# Reshaping a minibinder against a Microctonus decarboxylase

Target sequence: MASRQLLTIEEVNALKVEDFELLFRNIIECCPEAAQEIGLKRPFNTIVEFEKSFHNYIDNLDDIAAKEILLKKHPQLTGKISEDKISEESQNEQKSAGINSLNEEYKHNLKNLNKEYEMKFAFPFVICVRENTITTIIKEIQRRLMNNRTIELNNAIDEVKKICSLRLNDLVL

Starting binder sequence: MSSSSSSSSGSAEEREKRRAFLEILLELMRAFANNDDDDDDDEEEDLAIVSQYSGVFSPEELREMAEWYRALRANFRAR

A model of the two together, with the target as the first chain:
């Protein structure tokens, strides 16, 4: 089933311009101009080459301000992180009130960390959610808060590339 | 539509089904783009679009395509 839903590189190359731009308009978040530019570079020989074209578009944003604008287009992480269940042993000891308090505590912590991050760096915290849990996200934002701005910009751009790759894998073989 | 599977993979029938799948995907994407404030699960619209291809795909296949597209759309939002 999954392979039937994915496009081959031959199908990507054969798309009408409008259809290519429609399908790939949000591979780079809220940056449809990337799809417009990359579509003009068809045909691609492989899916790897096609994926690389999106990563190169991001890297070819020579201006630090352009990269920051790209990051600002990404939505903030708010409360949409997967719910987790505490182990049954811990639940028995802490009861339902303890479970509720734990959920509220880490949601509150994430909200505060996002606020601190944006105050320090002037762009939102970007992380590939599909590769993370709420626990690892909290650890990562705490760790990345310690970076200087140059290092953190590079880290954030690397996460954008991961998101792009996963989105492409949803559409192409 | 008549189908004959006596030939090897990559037959004209498989290519025709593949083209129909791409048309469904593009039509779903166009409907979503034209309703830019539609964040709800609009299952009825998706099913209406895929049902136009009942002559090519079985009802079960059409339902699975609609469900796949909805999951795809949710993954784009979750990043």
């Amino acid at each position: 089933m999954a392979s039937r839903q994915l496009l081959t590189i031959e199908e990507v190359n054969a798309l009408k311009v409008e259809d290519f731009e429609l399908l790939f308009r949000n591979i780079i978040e809220c940056c449809p101009e990337a799809a417009q530019e990359i579509g003009l570079k068809r045909p691609f020989n492989t899916i790897v080459e096609f994926e690389k074209s999106f990563h190169n578009y991001i890297d070819n944003l020579d201006d630090i301000a352009a990269k920051e604008i790209l990051l600002k287009k990404h939505p903030q992480l708010t409360g949409k992180i997967s719910e987790d269940k505490i182990s049954e042993e811990s639940q028995n000891e802490q009861k339902s009130a303890g479970i509720n308090s734990l959920n509220e505590e880490y949601k509150h912590n994430l909200k505060n960390l996002n606020k601190e991050y944006e105050m320090k760096f002037a762009f939102p915290f970007v992380i590939c959610v599909r590769e993370n849990t709420i626990t690892t996200i909290i650890k990562e934002i705490q760790r990345r808060l310690m970076n200087n701005r140059t290092i953190e910009l590079n880290n954030a751009i690397d996460e954008v590339k991961k998101i792009c790759s996963l989105r492409l894998n949803d559409l192409v073989l | 539509m008549s189908s004959s599977s006596s030939s090897s993979s990559g037959s004209a029938e498989e290519r025709e089904k593949r083209r129909a799948f791409l048309e469904i995907l593009l039509e779903l994407m166009r409907a979503f783009a034209n309703n830019d404030d539609d964040d709800d699960d609009d299952e009825e619209e998706d099913l209406a679009i895929v049902s136009q291809y009942s002559g090519v795909f079985s009802p079960e296949e059409l339902r699975e395509m609609a469900e796949w597209y909805r999951a795809l759309r949710a993954n784009f939002r979750a990043r």

The target is 2-oxo-4-hydroxy-4-carboxy-5-ureidoimidazoline decarboxylase from Microctonus, or possibly one domain of it. The 79-residue binder meets it mainly through two helices. The binder's first helix lies along the target's N-terminal region, from Arg4 to Leu23. Its third helix touches Gln5 in that same region and continues toward the target's Arg130, Arg167, Asp170 and Leu171, where the binder's last residue also rests.

All structures and binding outcomes here are computed, and none is measured in an assay. Each trial alters the template, meaning the best design so far, and is compared with it.

## The two helices and their surroundings

Trial 1 makes the changes R18F and F76R in the starting design. The binder's Arg18 forms a salt bridge with target Glu11 and hydrogen bonds to the backbone of Arg4 and Leu6. Binder Phe76 rests against target Arg167 and Leu171, and its backbone bonds to Arg167. The pair comes out behind in the prediction, with no reliable binding pose. Phenylalanine cannot supply arginine's polar bonds, and the new Arg76 could repel target Arg167, so either change may be responsible.

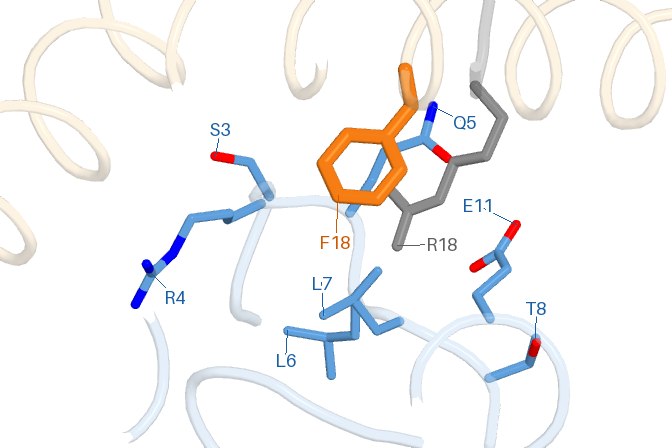
R18F near target Arg4, Leu6 and Glu11, with the old side chain in gray, the new one in orange and target residues in blue. Only one of the repeated predictions is pictured each time, with dashes for its possible hydrogen bonds; the text follows the consensus of the predictions, so the two can differ.

Trial 2 combines L26A and E64K. The binder's Leu26 lies against target Asp19, while its Glu64 touches target Met1. In the prediction this variant comes out behind, and its placement is uncertain. Alanine probably leaves a gap where leucine covered the surface, although the charge reversal at 64 could also contribute.

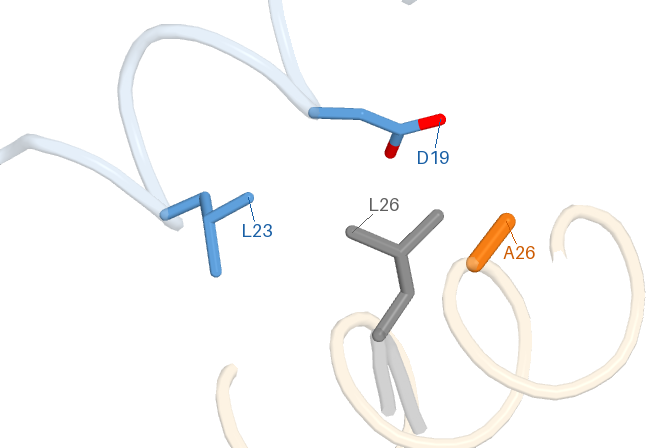
L26A beside target Asp19 and Leu23.

Trial 3 tries F32Y and F57R. Binder Phe32 only grazes target Arg25, and Phe57, in a binder loop, has no lasting contact with the target. The changes come out behind in the prediction and yield no dependable pose. The contacts do not explain this; one possibility is that these phenylalanines support the binder's own fold.

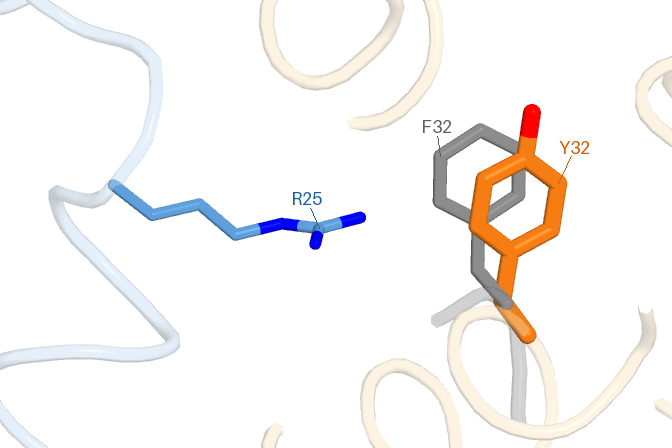
F32Y next to target Arg25.

## The first helix near Asp19, and the binder's tail

Trial 4 introduces L22Y and L26H. The binder's Leu22 sits against target Leu7 and Glu11, one helical turn from Leu26 and its contact with target Asp19. The variant comes out behind in the prediction, without a well-defined complex. Two bulkier, more polar rings may fit poorly in these spaces, though their effects cannot be separated.

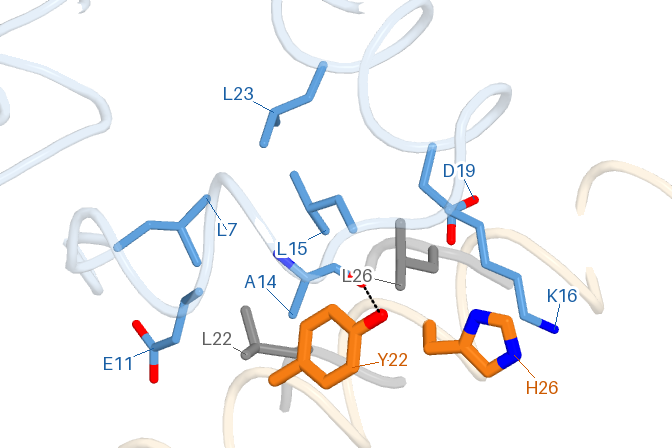
L22Y and L26H among target Leu7, Glu11, Leu15, Asp19 and Leu23.

Trial 5 makes L26E alone, again replacing the leucine that covers target Asp19. It comes out behind in the prediction, and no trustworthy pose emerges. Here the loss belongs to a single change. Glutamate likely sacrifices nonpolar contact while bringing a negative charge close to the negative aspartate.

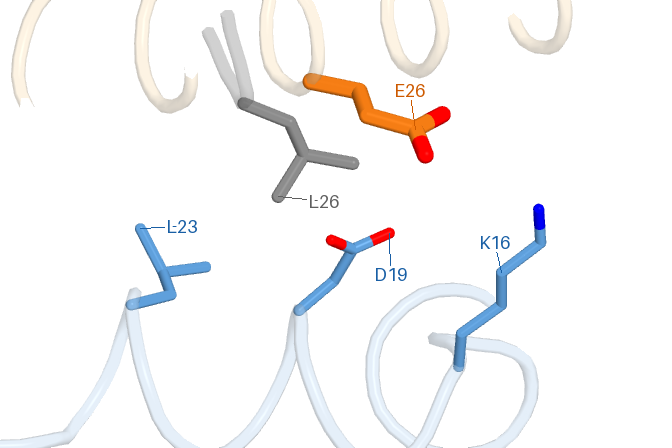
L26E near target Lys16, Asp19 and Leu23.

Trial 6 pairs L26I with R79N. Binder Leu26 contacts target Asp19. The terminal Arg79 lies against target His74, Pro75 and Ile163 and hydrogen bonds to the backbone of Pro75 and Val129. This pair comes out ahead in the prediction and becomes the template. Ile26 keeps the Asp19 contact. Asn79 retains Ile163 and bonds through its backbone to target Lys80, while binder Glu64 loses touch with target Met1. Isoleucine preserves nonpolar bulk, and a shorter, neutral tail may sit more easily near the target's basic residues, but neither change can claim the gain alone.

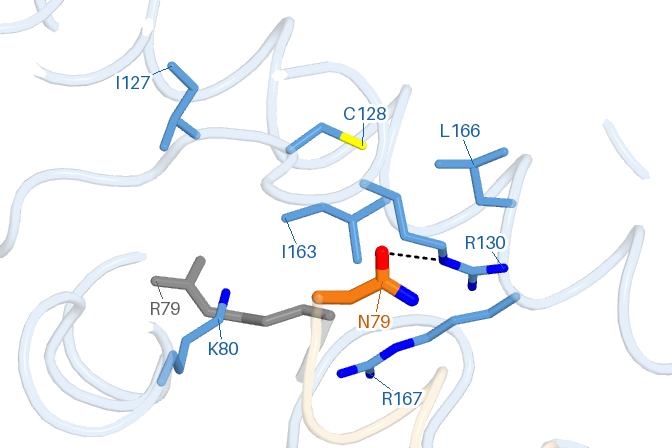
R79N near target Lys80, Ile127, Cys128, Ile163 and Arg167.

Trial 7 applies I26E and R77K to the new template. Binder Ile26 rests on target Asp19, and Arg77 just brushes target Lys80. The result comes out far behind in the prediction, with no settled pose. Since R77K keeps its charge and glutamate at 26 has already lost on its own, repulsion from Asp19 is the likelier cause.

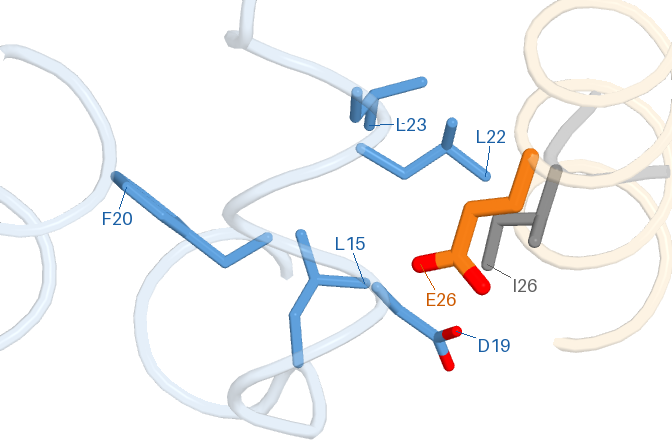
I26E laid onto the template's pose, near target Leu15, Asp19, Leu22 and Leu23.

## The third helix near Arg167 to Leu171

Trial 8 makes L72K, replacing a binder leucine that lies against target Asp170 and Leu171. The prediction has it come out far behind, unable to place the binder reliably. A lysine might seem a natural partner for Asp170, but the nonpolar contact with Leu171 appears to matter more than any salt bridge it could offer.

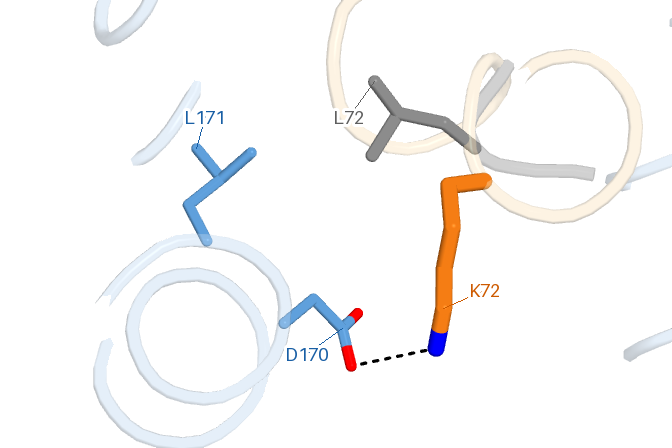
L72K beside target Asp170 and Leu171.

Trial 9 tests N75D, where the binder's asparagine leans on target Arg130. This change comes out far behind in the prediction, and the pose is left in doubt. The side chain's shape is nearly unchanged, which points to its charge or its lost hydrogen bond donor. Aspartate could attract Arg130, but it may also be repelled by nearby target Asp170.

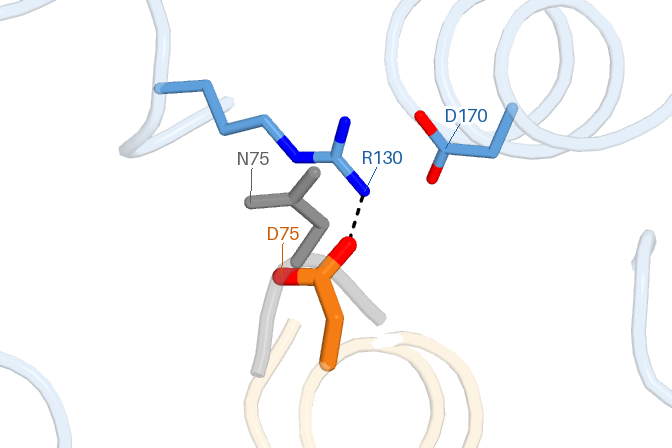
N75D with target Arg130 and Asp170.

Trial 10 makes F76W. In the template, binder Phe76 lies against target Arg167 and bonds to it through the backbone. Tryptophan comes out ahead in the prediction and is carried forward. Trp76 keeps those contacts, extends to target Asn26, Ile27 and Leu171, and hydrogen bonds to Asp170. Binder Asn79 also shifts, leaving target Lys80 to touch Cys128 and bond to the backbone of Ile127 and Val129. The larger ring probably fills this space better, while its NH offers a donor that phenylalanine lacks.

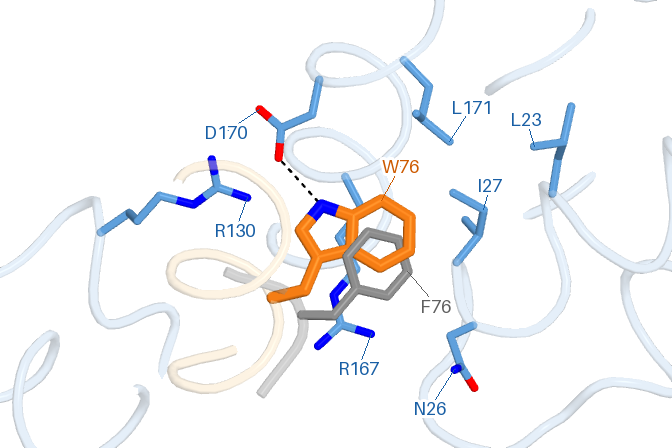
F76W among target Asn26, Ile27, Arg167, Asp170 and Leu171.

Trial 11 combines L72G and R73N. Binder Leu72 covers target Asp170 and Leu171, whereas Arg73 has no persistent partner on the target. Together the changes come out far behind in the prediction, giving no credible pose. Glycine removes the side chain and tends to loosen helices. Together with L72K, this suggests that position 72 needs nonpolar bulk, although R73N may share the blame.

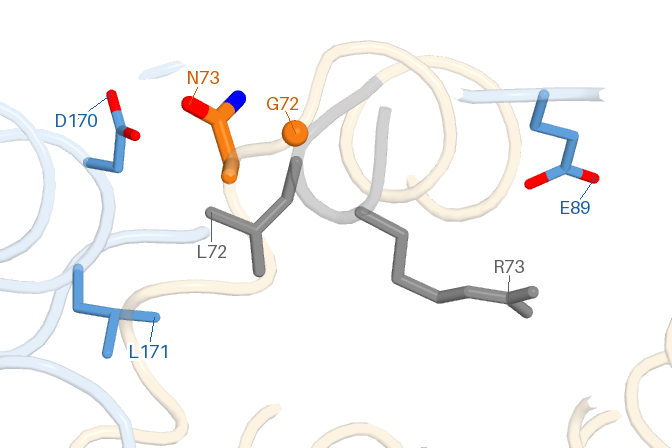
L72G and R73N laid onto the template's pose, near target Glu89, Asp170 and Leu171.

## Around Gln5, Leu7 and the edge at Arg25

Trial 12 tries L25F and E64D. The binder's Leu25 contacts target Leu23, and Glu64 is again touching target Met1 in this template. The variant comes out behind in the prediction. Phe25 now meets target Leu7 and Leu171 instead of Leu23, and Asp64 only skims target Gln5. The ring may fit less well among these leucines, or the shorter aspartate may weaken the binder's helix.

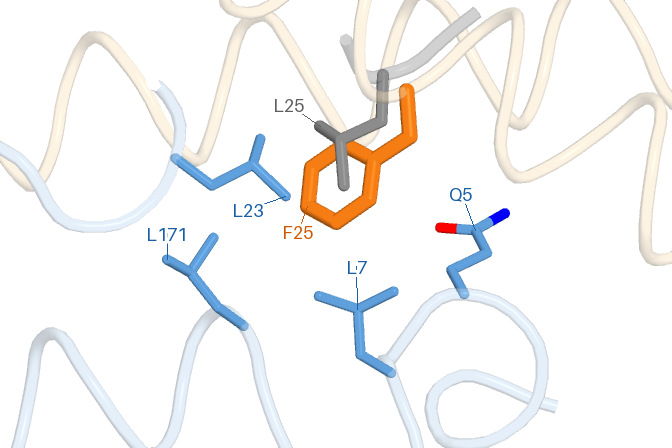
L25F among target Gln5, Leu7, Leu23 and Leu171.

Trial 13 makes A33F, at a binder alanine that lightly touches target Leu22 and Arg25. It comes out about level in the prediction, so the template stays. Phe33 makes fuller contact with both residues, and binder Asn79 gains a bond to the backbone of target Arg130. Extra contact at the rim apparently adds little, perhaps because the ring remains partly exposed.

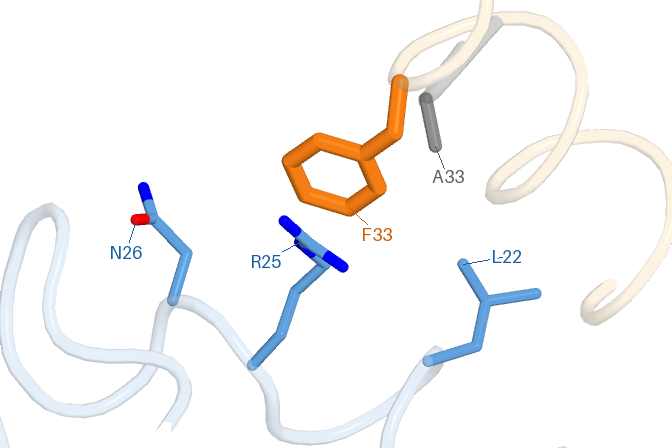
A33F beside target Leu22, Arg25 and Asn26.

Trial 14 joins L22V with W68N. Binder Leu22 lies against target Leu7 and Glu11, and Trp68 against target Gln5 and Leu171. The pair comes out ahead in the prediction and is adopted as the template. Val22 keeps both contacts, and Asn68 hydrogen bonds to Gln5. Binder Phe21 now also reaches target Leu6, while binder Leu25 gains target Leu7 and Leu171. Smaller side chains may let the helices settle closer, and asparagine suits a glutamine partner, but the credit cannot be divided between the changes.

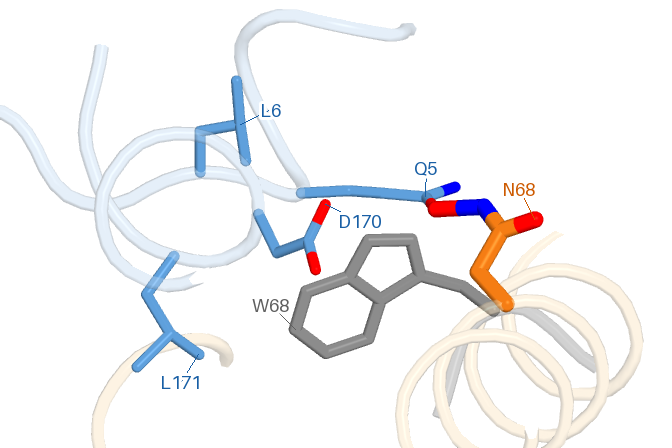
W68N near target Gln5, Leu6, Asp170 and Leu171.

Trial 15 makes F21L, replacing the binder ring that rests on target Gln5 and Leu6. The prediction puts it roughly even with the template, which is retained. Leu21 holds only Gln5. Binder Met65 picks up a contact with Gln5, while Met29 loses target Leu22. These shifts may offset one another, and an aromatic ring seems dispensable here.

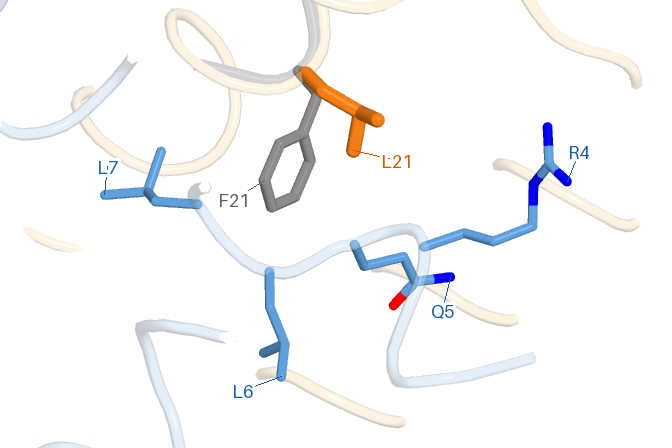
F21L alongside target Arg4, Gln5, Leu6 and Leu7.

Trial 16 tests N68P, at the binder asparagine bonded to target Gln5. Proline comes out behind in the prediction. It touches target Arg4 instead, while binder Met29 loses target Leu22 and binder Leu72 loses target Leu171. Proline cannot reproduce the hydrogen bond and probably distorts the third helix, which could explain the lost contact one turn along.

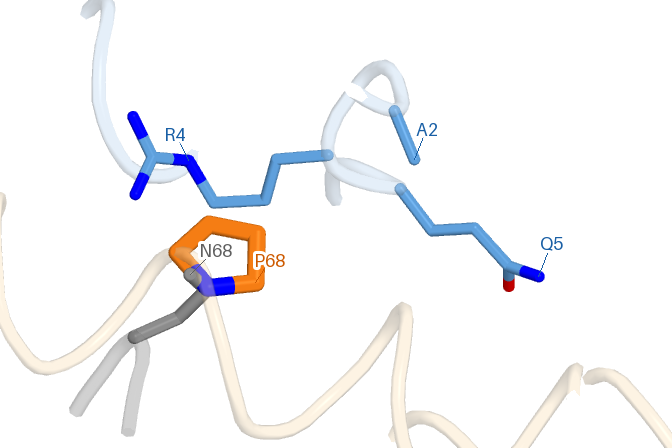
N68P near target Ala2, Arg4 and Gln5.

Trial 17 makes A33F on the current template, where binder Ala33 still only grazes target Leu22 and Arg25. It comes out about level in the prediction and is not kept. Phe33 lies against target Leu22, Arg25 and Asn26, but binder Met29 loses target Leu22 and binder Leu72 loses target Leu171. Contact gained at the edge may simply be traded for contact elsewhere.

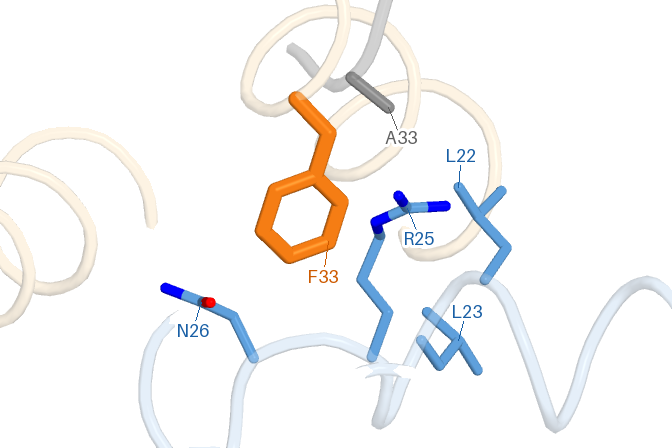
A33F with target Leu22, Leu23, Arg25 and Asn26.

## The interface as a whole

The best design is the one from trial 14, carrying L22V, L26I, W68N, F76W and R79N. It comes out far ahead of the starting design in the prediction, and its interface is modelled with confidence.

Final binder sequence: MSSSSSSSSGSAEEREKRRAFVEILIELMRAFANNDDDDDDDEEEDLAIVSQYSGVFSPEELREMAENYRALRANWRAN

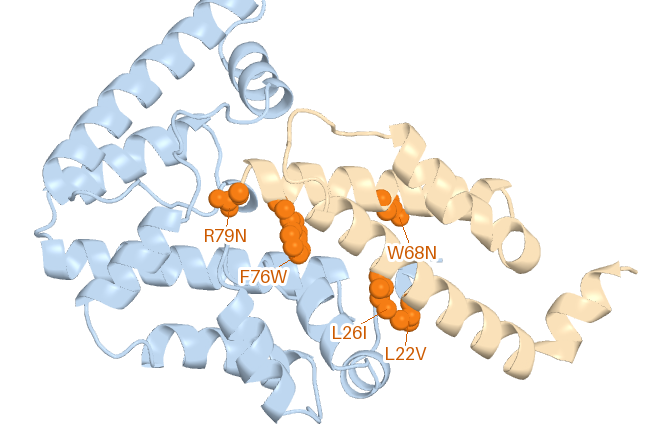
The final complex, with the target in pale blue, the binder in pale orange and side chains that differ from the start as orange spheres.

On the binder's first helix, the predictions favor a nonpolar strip of Val22, Leu25, Ile26 and Met29 over the target surface around Leu7, Leu22 and Leu23. Binder Arg18 and Arg30 flank it with salt bridges to target Glu11 and Asp19, although neither is tested alone. Binder position 21 accepts phenylalanine or leucine, and extra bulk at 33 brings no clear benefit.

On the third helix, they favor leucine at 72 against target Leu171, neutral asparagine at 75 beside target Arg130, and tryptophan at 76, where nonpolar contact combines with a hydrogen bond to target Asp170. Asparagines at binder positions 68 and 79 bond to target Gln5 and the backbone around Val129, though each arrives alongside another change.

The predictions argue against acidic side chains at binder positions 26 and 75, lysine at 72 and proline at 68. Paired changes also cast doubt on shrinking 26 or 72 and on placing rings at 22 or 25. Overall, they favor snug, mostly nonpolar side chains at the center of this site, with neutral hydrogen bonding groups and well-placed arginines around them.